The binder covers a patch of strands and short loops on a lipoyl-binding domain-containing protein from Vagococcus acidifermentans. The surface is rich in glutamates, with a small nonpolar stretch among them, and the binder is an antibody Fv. Nothing here was measured: every structure and every effect on binding comes from prediction.

Target sequence: MNDMKQQVTYPQLSQKSDKGMLVAWHKEVGQPVTAGEVLYEVETEKAVHQIESLYSGILAEVLKEEGEELTNGDILALIEEVVS

Starting design: VH: EVQLQESGPSLVKPSQTLSLTCSVTGDSITGKSWSWIRKFPGNKLEYMGYIWSERYKYYHPSLKSRISITRDTSKNQYYLQLNSVTTEDTATYYCARGQGKYWGQGTSVTVSS VL: DIVLTQSPATLSVTPGDSVSLSCRASQSVRSVLHWYQQKSHESPRLLIKYASTLLSGIPSRFSGSGSGTDFTLSINSVETEDFGMYFCQQRSGRLATFGGGTKLEIK

Predicted structure:
């Protein structure tokens, strides 16, 4: 049985800036996440964006805290994928 | 371990500017959001605003006309200026990282003649 | 702004009692609701993050529940060190807001 942890990465939200500030997690370590659910919020110069999860599974680890700067490609969390 | 320490005057006269410093140790202030929060007599907490960088700051709308938050990365410090204070600005002022995982000890400021 | 209403304003109990403190949001904050404790002459301390996640080092007698608009902080068998103020906090958009607090005091 292979448990694969998917990396949640910070996407490019603006061509002019690849930086954001992590505002909030909408899930906690140990909680289930469904693909398409809002997983976190990030603030950029122009707006606060709600970012949806690409994966379904269990939020296994959070690697960035609220209030930390994010750069495009940063790994924010690990989701332990559960195939149903 | 991140530690925050507020410093500044404990007494300010009405119409003057309140200036406070937050000294941060245990981590660099760059790449993170830093806030000021105050607690009024009667235990009400108010999030005053934050600084993420020199270009990215956000202030509580009720304070926007008289608040300024700045930083000095070489000293690892950030600052609050609150202009034109009144007795209603009497509070304990806290610096904090982000929304408040790490807090300073707080500094009591009285605005009085 | 999202308004957080905490009740009761004061809760008087004897050590050993179990208590529940309420926080109600004026609109859904999903699970982005945090609980702080502030003892006399101390800074606020984060107890529970995301409605129910207990921070490391916080006694297991504390727990949190709820989602959307209705949230509860529970303390099972209050100890003398637990007396003080309890605040809920939410973050939606750029500005965090706090509830008005519940004072937990000795009867």
């Amino acid at each position: 049985m292979n448990d694969m942890k998917q990396q949640v990465t910070y996407p490019q939200l603006s061509q002019k800036s690849d930086k954001g500030m992590l505002v909030a997690w909408h899930k906690e370590v140990g909680q289930p996440v469904t693909a398409g659910e809002v997983l976190y919020e990030v603030e950029t110069e122009k707006a606060v964006h709600q970012i949806e999860s690409l994966y379904s599974g269990i939020l296994a680890e959070v690697l960035k805290e609220e209030g930390e700067e994010l750069t495009n490609g940063d790994i924010l969390a690990l989701i332990e994928e559960v195939v149903s | 371990e991140v530690q925050l320490q507020e410093s500044g005057p404990s007494l300010v006269k009405p119409s003057q500017t309140l200036s406070l410093t937050c000294s941060v140790t245990g981590d660099s202030i760059t790449g993170k959001s830093w806030s000021w929060i105050r607690k009024f007599p009667g235990n009400k907490l108010e999030y005053m605003g934050y600084i993420w960088s020199e270009r990215y700051k956000y202030y509580h709308p009720s304070l926007k006309s008289r608040i300024s938050i700045t930083r000095d990365t070489s000293k690892n410090q950030y600052y609050l200026q609150l202009n034109s204070v009144t007795t209603e600005d009497t509070a304990t002022y806290y610096c904090a990282r982000g929304q408040g995982k790490y807090w300073g000890q707080g500094t009591s400021v009285t605005v009085s003649s | 702004d999202i308004v957080l209403t905490q009740s009761p304003a004061t809760l008087s109990v004897t050590p050993g009692d179990s208590v529940s403190l309420s926080c109600r949001a004026s609109q859904s904050v999903r699970s982005v609701l945090h609980w702080y404790q502030q003892k006399s002459h101390e800074s606020p301390r984060l107890l529970i993050k995301y409605a129910s996640t207990l921070l490391s080092g916080i006694p297991s007698r504390f727990s949190g529940s709820g989602s959307g608009t209705d949230f509860t902080l529970s303390i099972n068998s209050v100890e003398t060190e637990d007396f003080g103020m309890y605040f809920c906090q939410q973050r939606s958009g750029r500005l965090a807001t706090f509830g008005g607090g519940t004072k937990l005091e000795i009867k």

Numbering runs sequentially along each chain, and binder residues are marked heavy-chain or light-chain. At the start, the heavy chain covers the target's Lys19 to Met21, Glu43, Glu45, Glu65, Gly67 and Glu69, while the light chain reaches Trp25, His26, Glu28, Glu43 and Glu66. Each mutant is built on and compared with the working design, the best so far.

My guess from the prediction is that light-chain Y50F + R91D weakens binding. Light-chain Tyr50, in CDR-L2, lies against the target's Trp25 and Glu28 and hydrogen-bonds to Glu66, while light-chain Arg91 only grazes Val23. The mutant has no reliable pose to inspect. It loses a hydroxyl and brings an acid toward an acidic surface, either of which could hurt.

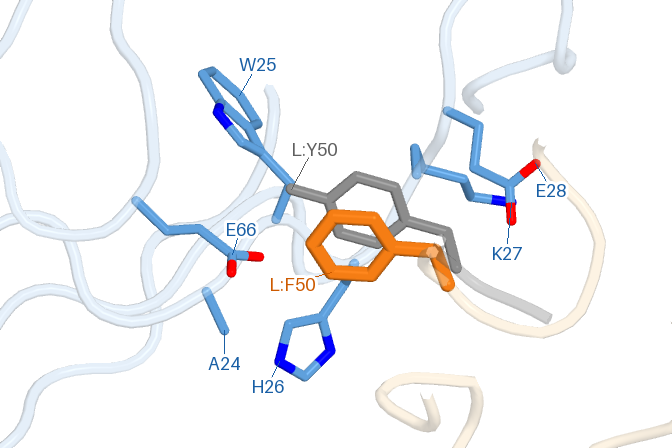
Light-chain Y50F, laid onto the earlier pose near target Trp25, Glu28 and Glu66, with the old side chain gray, the new one orange and target residues blue. These views use one predicted model apiece and draw its polar contacts as dashes; the discussion ignores those that don't recur across predictions.

With light-chain V32I + Y50F, predicted binding comes out about equal to the working design. Light-chain Ile32 loses the valine's contact with target His26, and light-chain Phe50 trades Glu28 and Glu66 for a seat against Ala24, Trp25 and His26. The hydroxyl looks dispensable here, which casts suspicion on R91D in the previous mutant. The starting design stays.

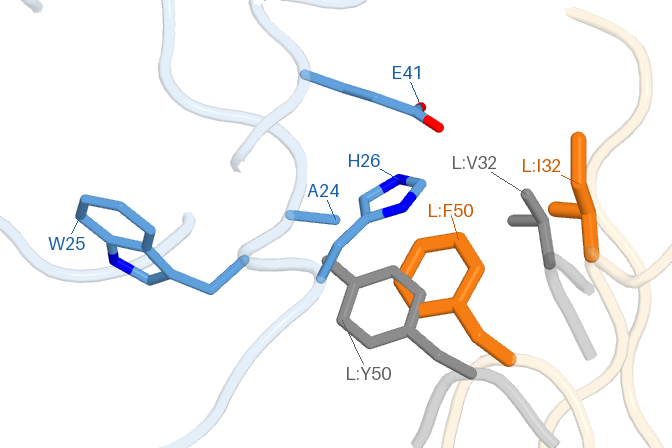
Light-chain V32I + Y50F near target Ala24, Trp25 and His26, with the old binder laid onto the new pose.

Against the target, the heavy-chain Y50H + G98F form is predicted to perform better than the working design. Heavy-chain His50, in CDR-H2, keeps the tyrosine's hydrogen bond to target Glu43 and now touches Met21. In CDR-H3, where glycine merely brushed Gly67, heavy-chain Phe98 rests on Met21, Val23, Glu66 and Gly67. Heavy-chain Trp52 and Tyr56 gain hydrogen bonds to Glu43 and Ser17, though a salt bridge to Glu65 goes. Covering the nonpolar patch plausibly helps, but the mutations are not tested separately. Both are carried forward.

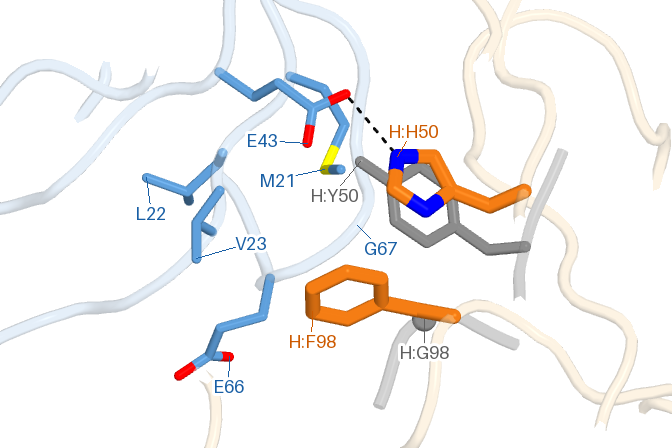
Heavy-chain Y50H + G98F among target Met21, Val23, Glu43, Glu66 and Gly67.

In the computational screen, heavy-chain W52N is predicted to weaken binding. The CDR-H2 tryptophan spreads across target Lys19, Gly20, Met21 and Glu69 and hydrogen-bonds to Glu43. Asparagine keeps only Met21, presumably because it is too small to span that surface.

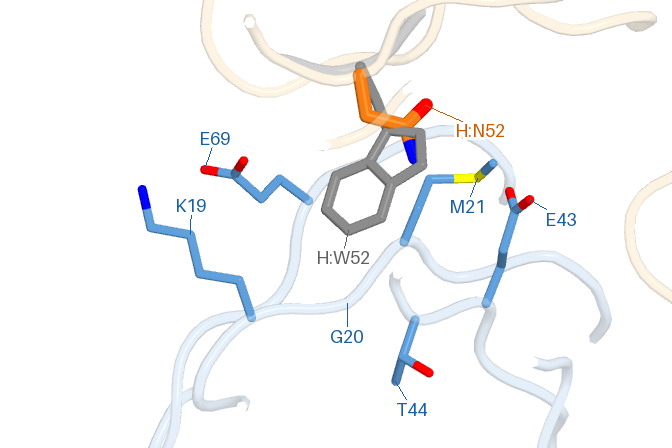
Heavy-chain W52N beside target Lys19, Gly20, Met21, Glu43 and Glu69.

If heavy-chain W52L + light-chain R94N is engineered in, the target is expected to find the binder a looser partner. Leucine reaches target Met21 and Glu69 but gives up Lys19, Gly20 and the bond to Glu43. In CDR-L3, asparagine stays against Glu43 and hydrogen-bonds to it, but loses the arginine's bond to the Glu45 backbone, along with its charge. Either change could be responsible.

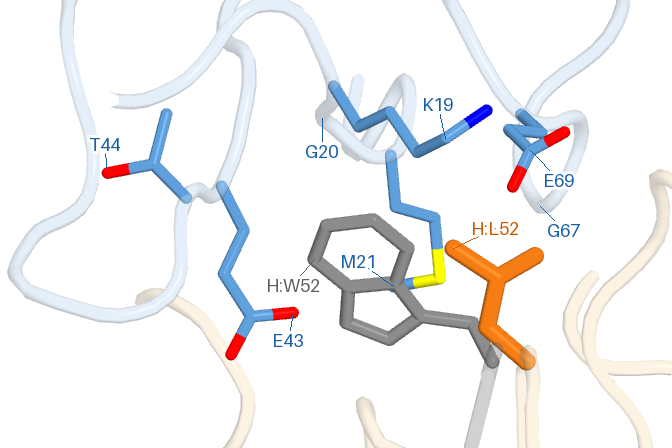
Heavy-chain W52L beside target Lys19, Gly20, Met21 and Glu69.

Predicted binding strength for heavy-chain Y56L + Y58F + F98Y seems lower than for the working design. Heavy-chain Leu56 keeps target Glu45 but loses the tyrosine's contact with Lys19 and bond to Ser17. Heavy-chain position 58 only skims Glu43 with either ring, and Tyr98 keeps the phenylalanine's contacts except Glu66. Heavy-chain Trp52 also lets go of Lys19 and Glu43, so a loosened CDR-H2 is one possible explanation.

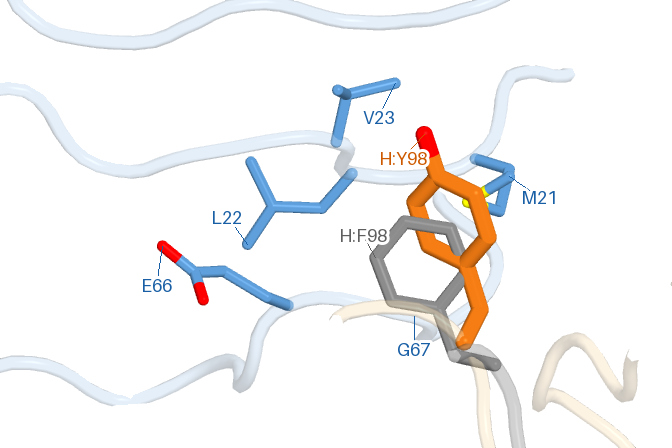
Heavy-chain F98Y near target Met21, Val23, Glu66 and Gly67.

Going by the prediction, my guess is that heavy-chain G31S + W52F greatly weakens binding. Heavy-chain Gly31, in CDR-H1, forms a backbone-to-backbone hydrogen bond with target Glu69, which the tryptophan also touches. Serine could in principle keep that bond, whereas phenylalanine cannot donate one to Glu43. No dependable pose emerges to show what gives way.

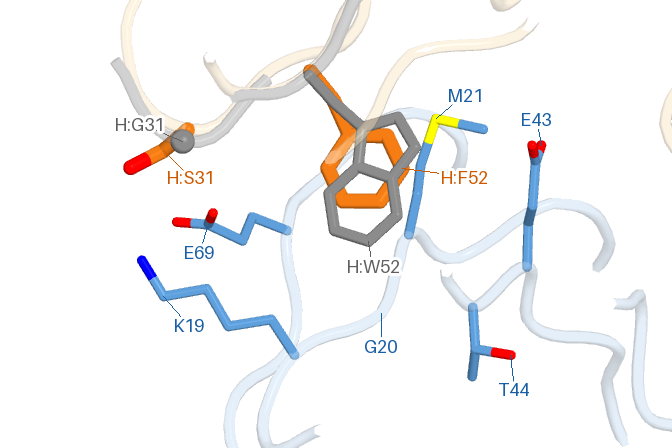
Heavy-chain G31S + W52F near target Gly20, Met21, Glu43 and Glu69.

With heavy-chain S33A + H50Y + F98I, computed binding comes out far weaker than for the working design. All three original residues touch target Met21, and heavy-chain Ser33 also pairs its backbone with that of Gly67. Changing them together, including swapping a flat ring for a branched side chain, may spoil the fit around the methionine. The pose is too uncertain to say.

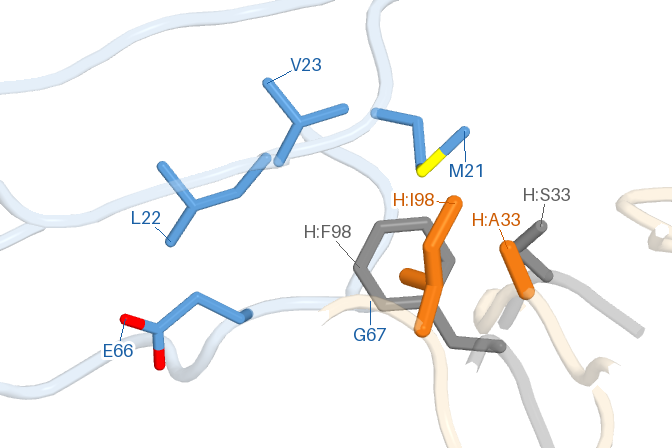
Heavy-chain S33A + F98I near target Met21, Val23 and Gly67.

The heavy-chain F98L + light-chain R30Y form is predicted to perform far worse than the working design. It removes the ring over target Met21 and Val23, together with a CDR-L1 arginine that hydrogen-bonds to Gln50. Again no trustworthy pose results. Both aliphatic replacements at heavy-chain 98 fare badly, which suggests a preference for a ring, though neither is tested alone.

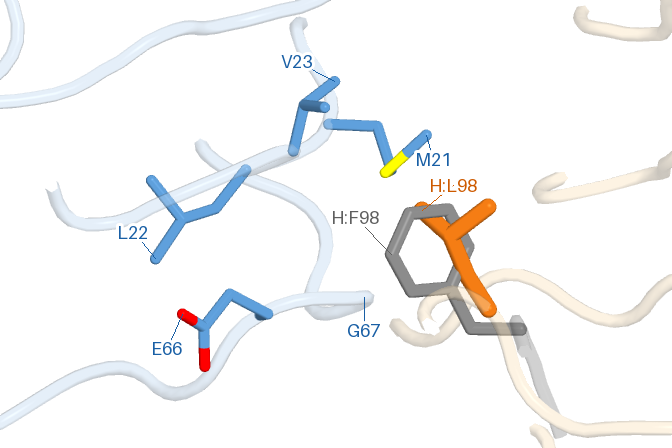
Heavy-chain F98L near target Met21, Val23, Glu66 and Gly67.

In the screen, heavy-chain W52F alone is predicted to weaken binding sharply. The pose becomes uncertain, so this mutation suffices to account for the earlier result with G31S. Aromaticity is apparently not enough: the tryptophan's breadth over target Lys19 to Met21, its NH for Glu43, or both seem to matter. Why phenylalanine fares worse than asparagine is unexplained.

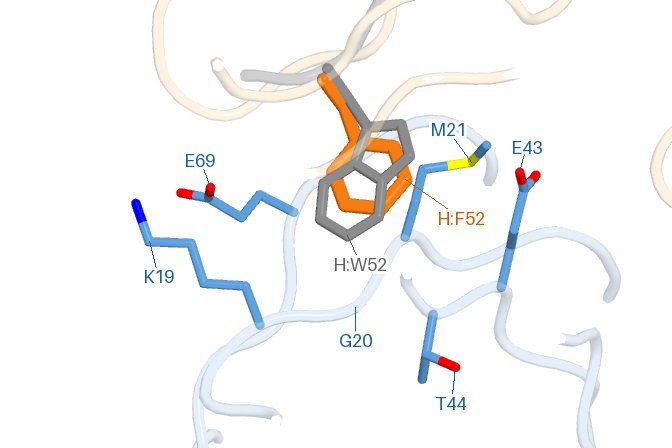
Heavy-chain W52F beside target Lys19, Gly20, Met21 and Glu43.

If heavy-chain R55E is introduced, the target is expected to find the binder a much tighter partner. The CDR-H2 arginine forms a salt bridge with target Glu45, whereas the glutamate makes no lasting contact. The only gain is heavy-chain His50 settling against Glu43, so the contacts do not explain the size of the effect. A modelled salt bridge need not be worth keeping, and R55E joins the working design.

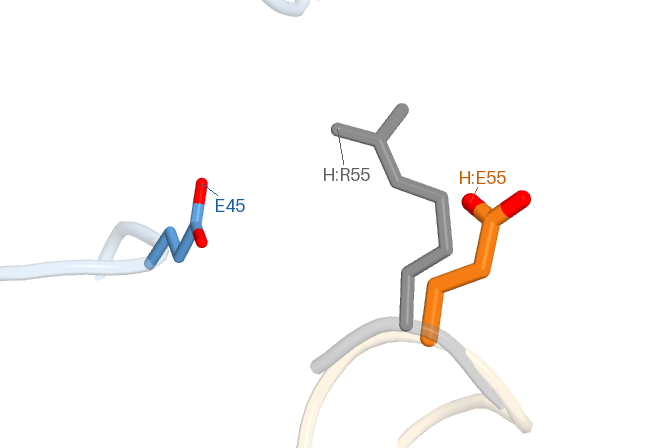
Heavy-chain R55E beside target Glu45.

Predicted binding strength for heavy-chain G31L + Y56V + light-chain G93L seems far lower than for the working design. Heavy-chain Leu31 keeps the backbone bond to target Glu69 and adds packing there, while light-chain position 93 hardly reaches Val48 before or after. Heavy-chain Val56 loses Ser17 and Lys19, as leucine did. That is the visible loss, although replacing two glycines could also strain the loops.

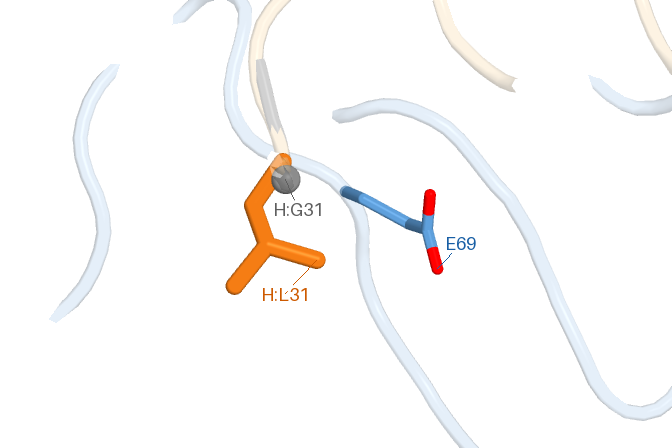
Heavy-chain G31L beside target Glu69.

My guess from the modelling is that heavy-chain S33Q + F98Y + light-chain Y50E strengthens binding. Heavy-chain Gln33 keeps the serine's contact with target Met21 and backbone bond to Gly67, and is long enough to hydrogen-bond to Glu43. Heavy-chain Tyr98 gives up Met21 but adds a bond to the Val23 backbone. Light-chain Glu50 stays on Ala24 and bonds to the Trp25 backbone. It sits close to the like-charged Glu66, a repulsion that light-chain Lys49, now against Glu66, may offset. All three are carried forward and share the credit, especially as F98Y appeared earlier in a weaker mutant.

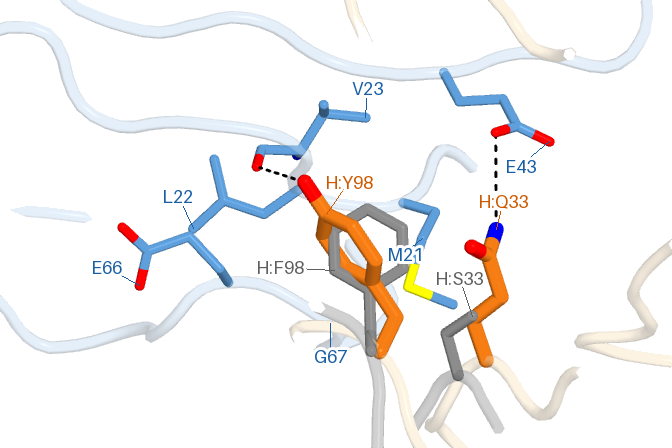
Heavy-chain S33Q + F98Y among target Met21, Val23, Glu43, Glu66 and Gly67.

With light-chain V32K, modelled binding comes out far weaker than for the working design. Lysine keeps the valine's contact with target Ala24 and adds a bond to the Trp25 backbone. Yet heavy-chain Trp52 loses Glu43 and Thr44, and light-chain Arg30 leaves Gln50. The long, charged side chain may shift the whole binder, costing more than its new bond supplies.

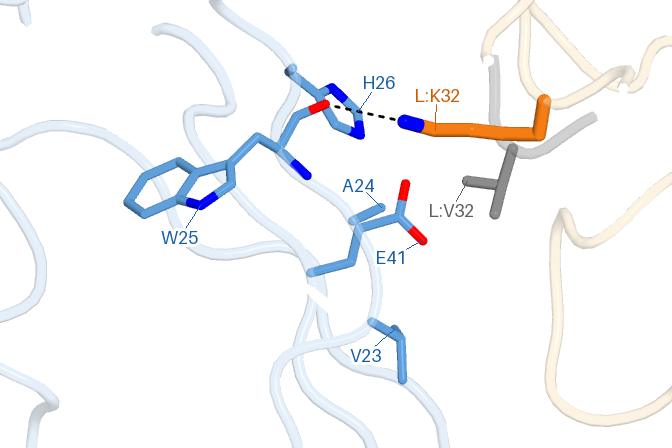
Light-chain V32K near target Ala24, Trp25 and His26.

The heavy-chain K32M + W52Y + light-chain S31N form is predicted to perform far worse than the working design. Heavy-chain Lys32 lies against target Glu68, and light-chain Ser31 scarcely meets His26. The mutant cannot be placed with confidence. Losing the tryptophan is the likeliest cause given the earlier replacements, but removing a positive charge beside Glu68 may contribute.

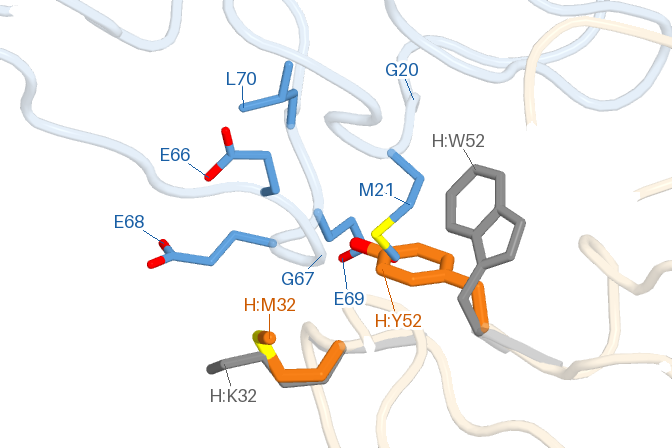
Heavy-chain K32M + W52Y, laid onto the earlier pose near target Gly20, Met21, Glu68 and Glu69.

The best design overall carries heavy-chain S33Q + Y50H + R55E + G98Y and light-chain Y50E. It has a confidently modelled interface and is predicted to bind far better than the starting design.

Final design: VH: EVQLQESGPSLVKPSQTLSLTCSVTGDSITGKQWSWIRKFPGNKLEYMGHIWSEEYKYYHPSLKSRISITRDTSKNQYYLQLNSVTTEDTATYYCARYQGKYWGQGTSVTVSS VL: DIVLTQSPATLSVTPGDSVSLSCRASQSVRSVLHWYQQKSHESPRLLIKEASTLLSGIPSRFSGSGSGTDFTLSINSVETEDFGMYFCQQRSGRLATFGGGTKLEIK

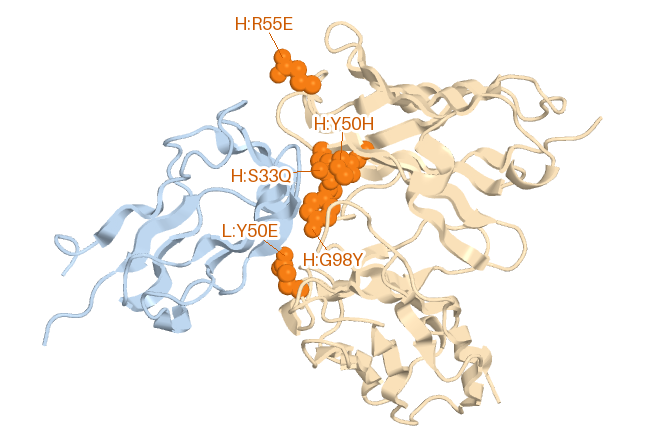
The final complex, with the target pale blue, the binder pale orange and side chains that differ from the start as orange spheres.

The predictions favor a binder that covers this target's nonpolar stretch with aromatic rings. The clearest need is tryptophan at heavy-chain 52, across target Lys19 to Met21. Phenylalanine or tyrosine at heavy-chain 98, over Val23 and Gly67, and tyrosine at heavy-chain 56, reaching Ser17 and Lys19, are also favored, though that evidence comes from combined mutations.

Around these rings, the favored design offers polar partners. Heavy-chain Gln33, His50 and Trp52 and light-chain Arg91 converge on target Glu43, while heavy-chain 31 and 33 pair their backbones with Glu69 and Gly67. Heavy-chain Lys101 and light-chain Arg30, Lys49 and Arg94 meet Glu65, Glu41, Glu66 and Glu45, respectively.

The predictions argue against replacing the tryptophan, putting lysine at light-chain 32 and, less firmly, using aliphatic residues at heavy-chain 56 or 98 or an acid at light-chain 91. Nor do they reward positive charge everywhere on this acidic surface: heavy-chain 55 does much better with a glutamate that makes no steady contact than with an arginine in a salt bridge.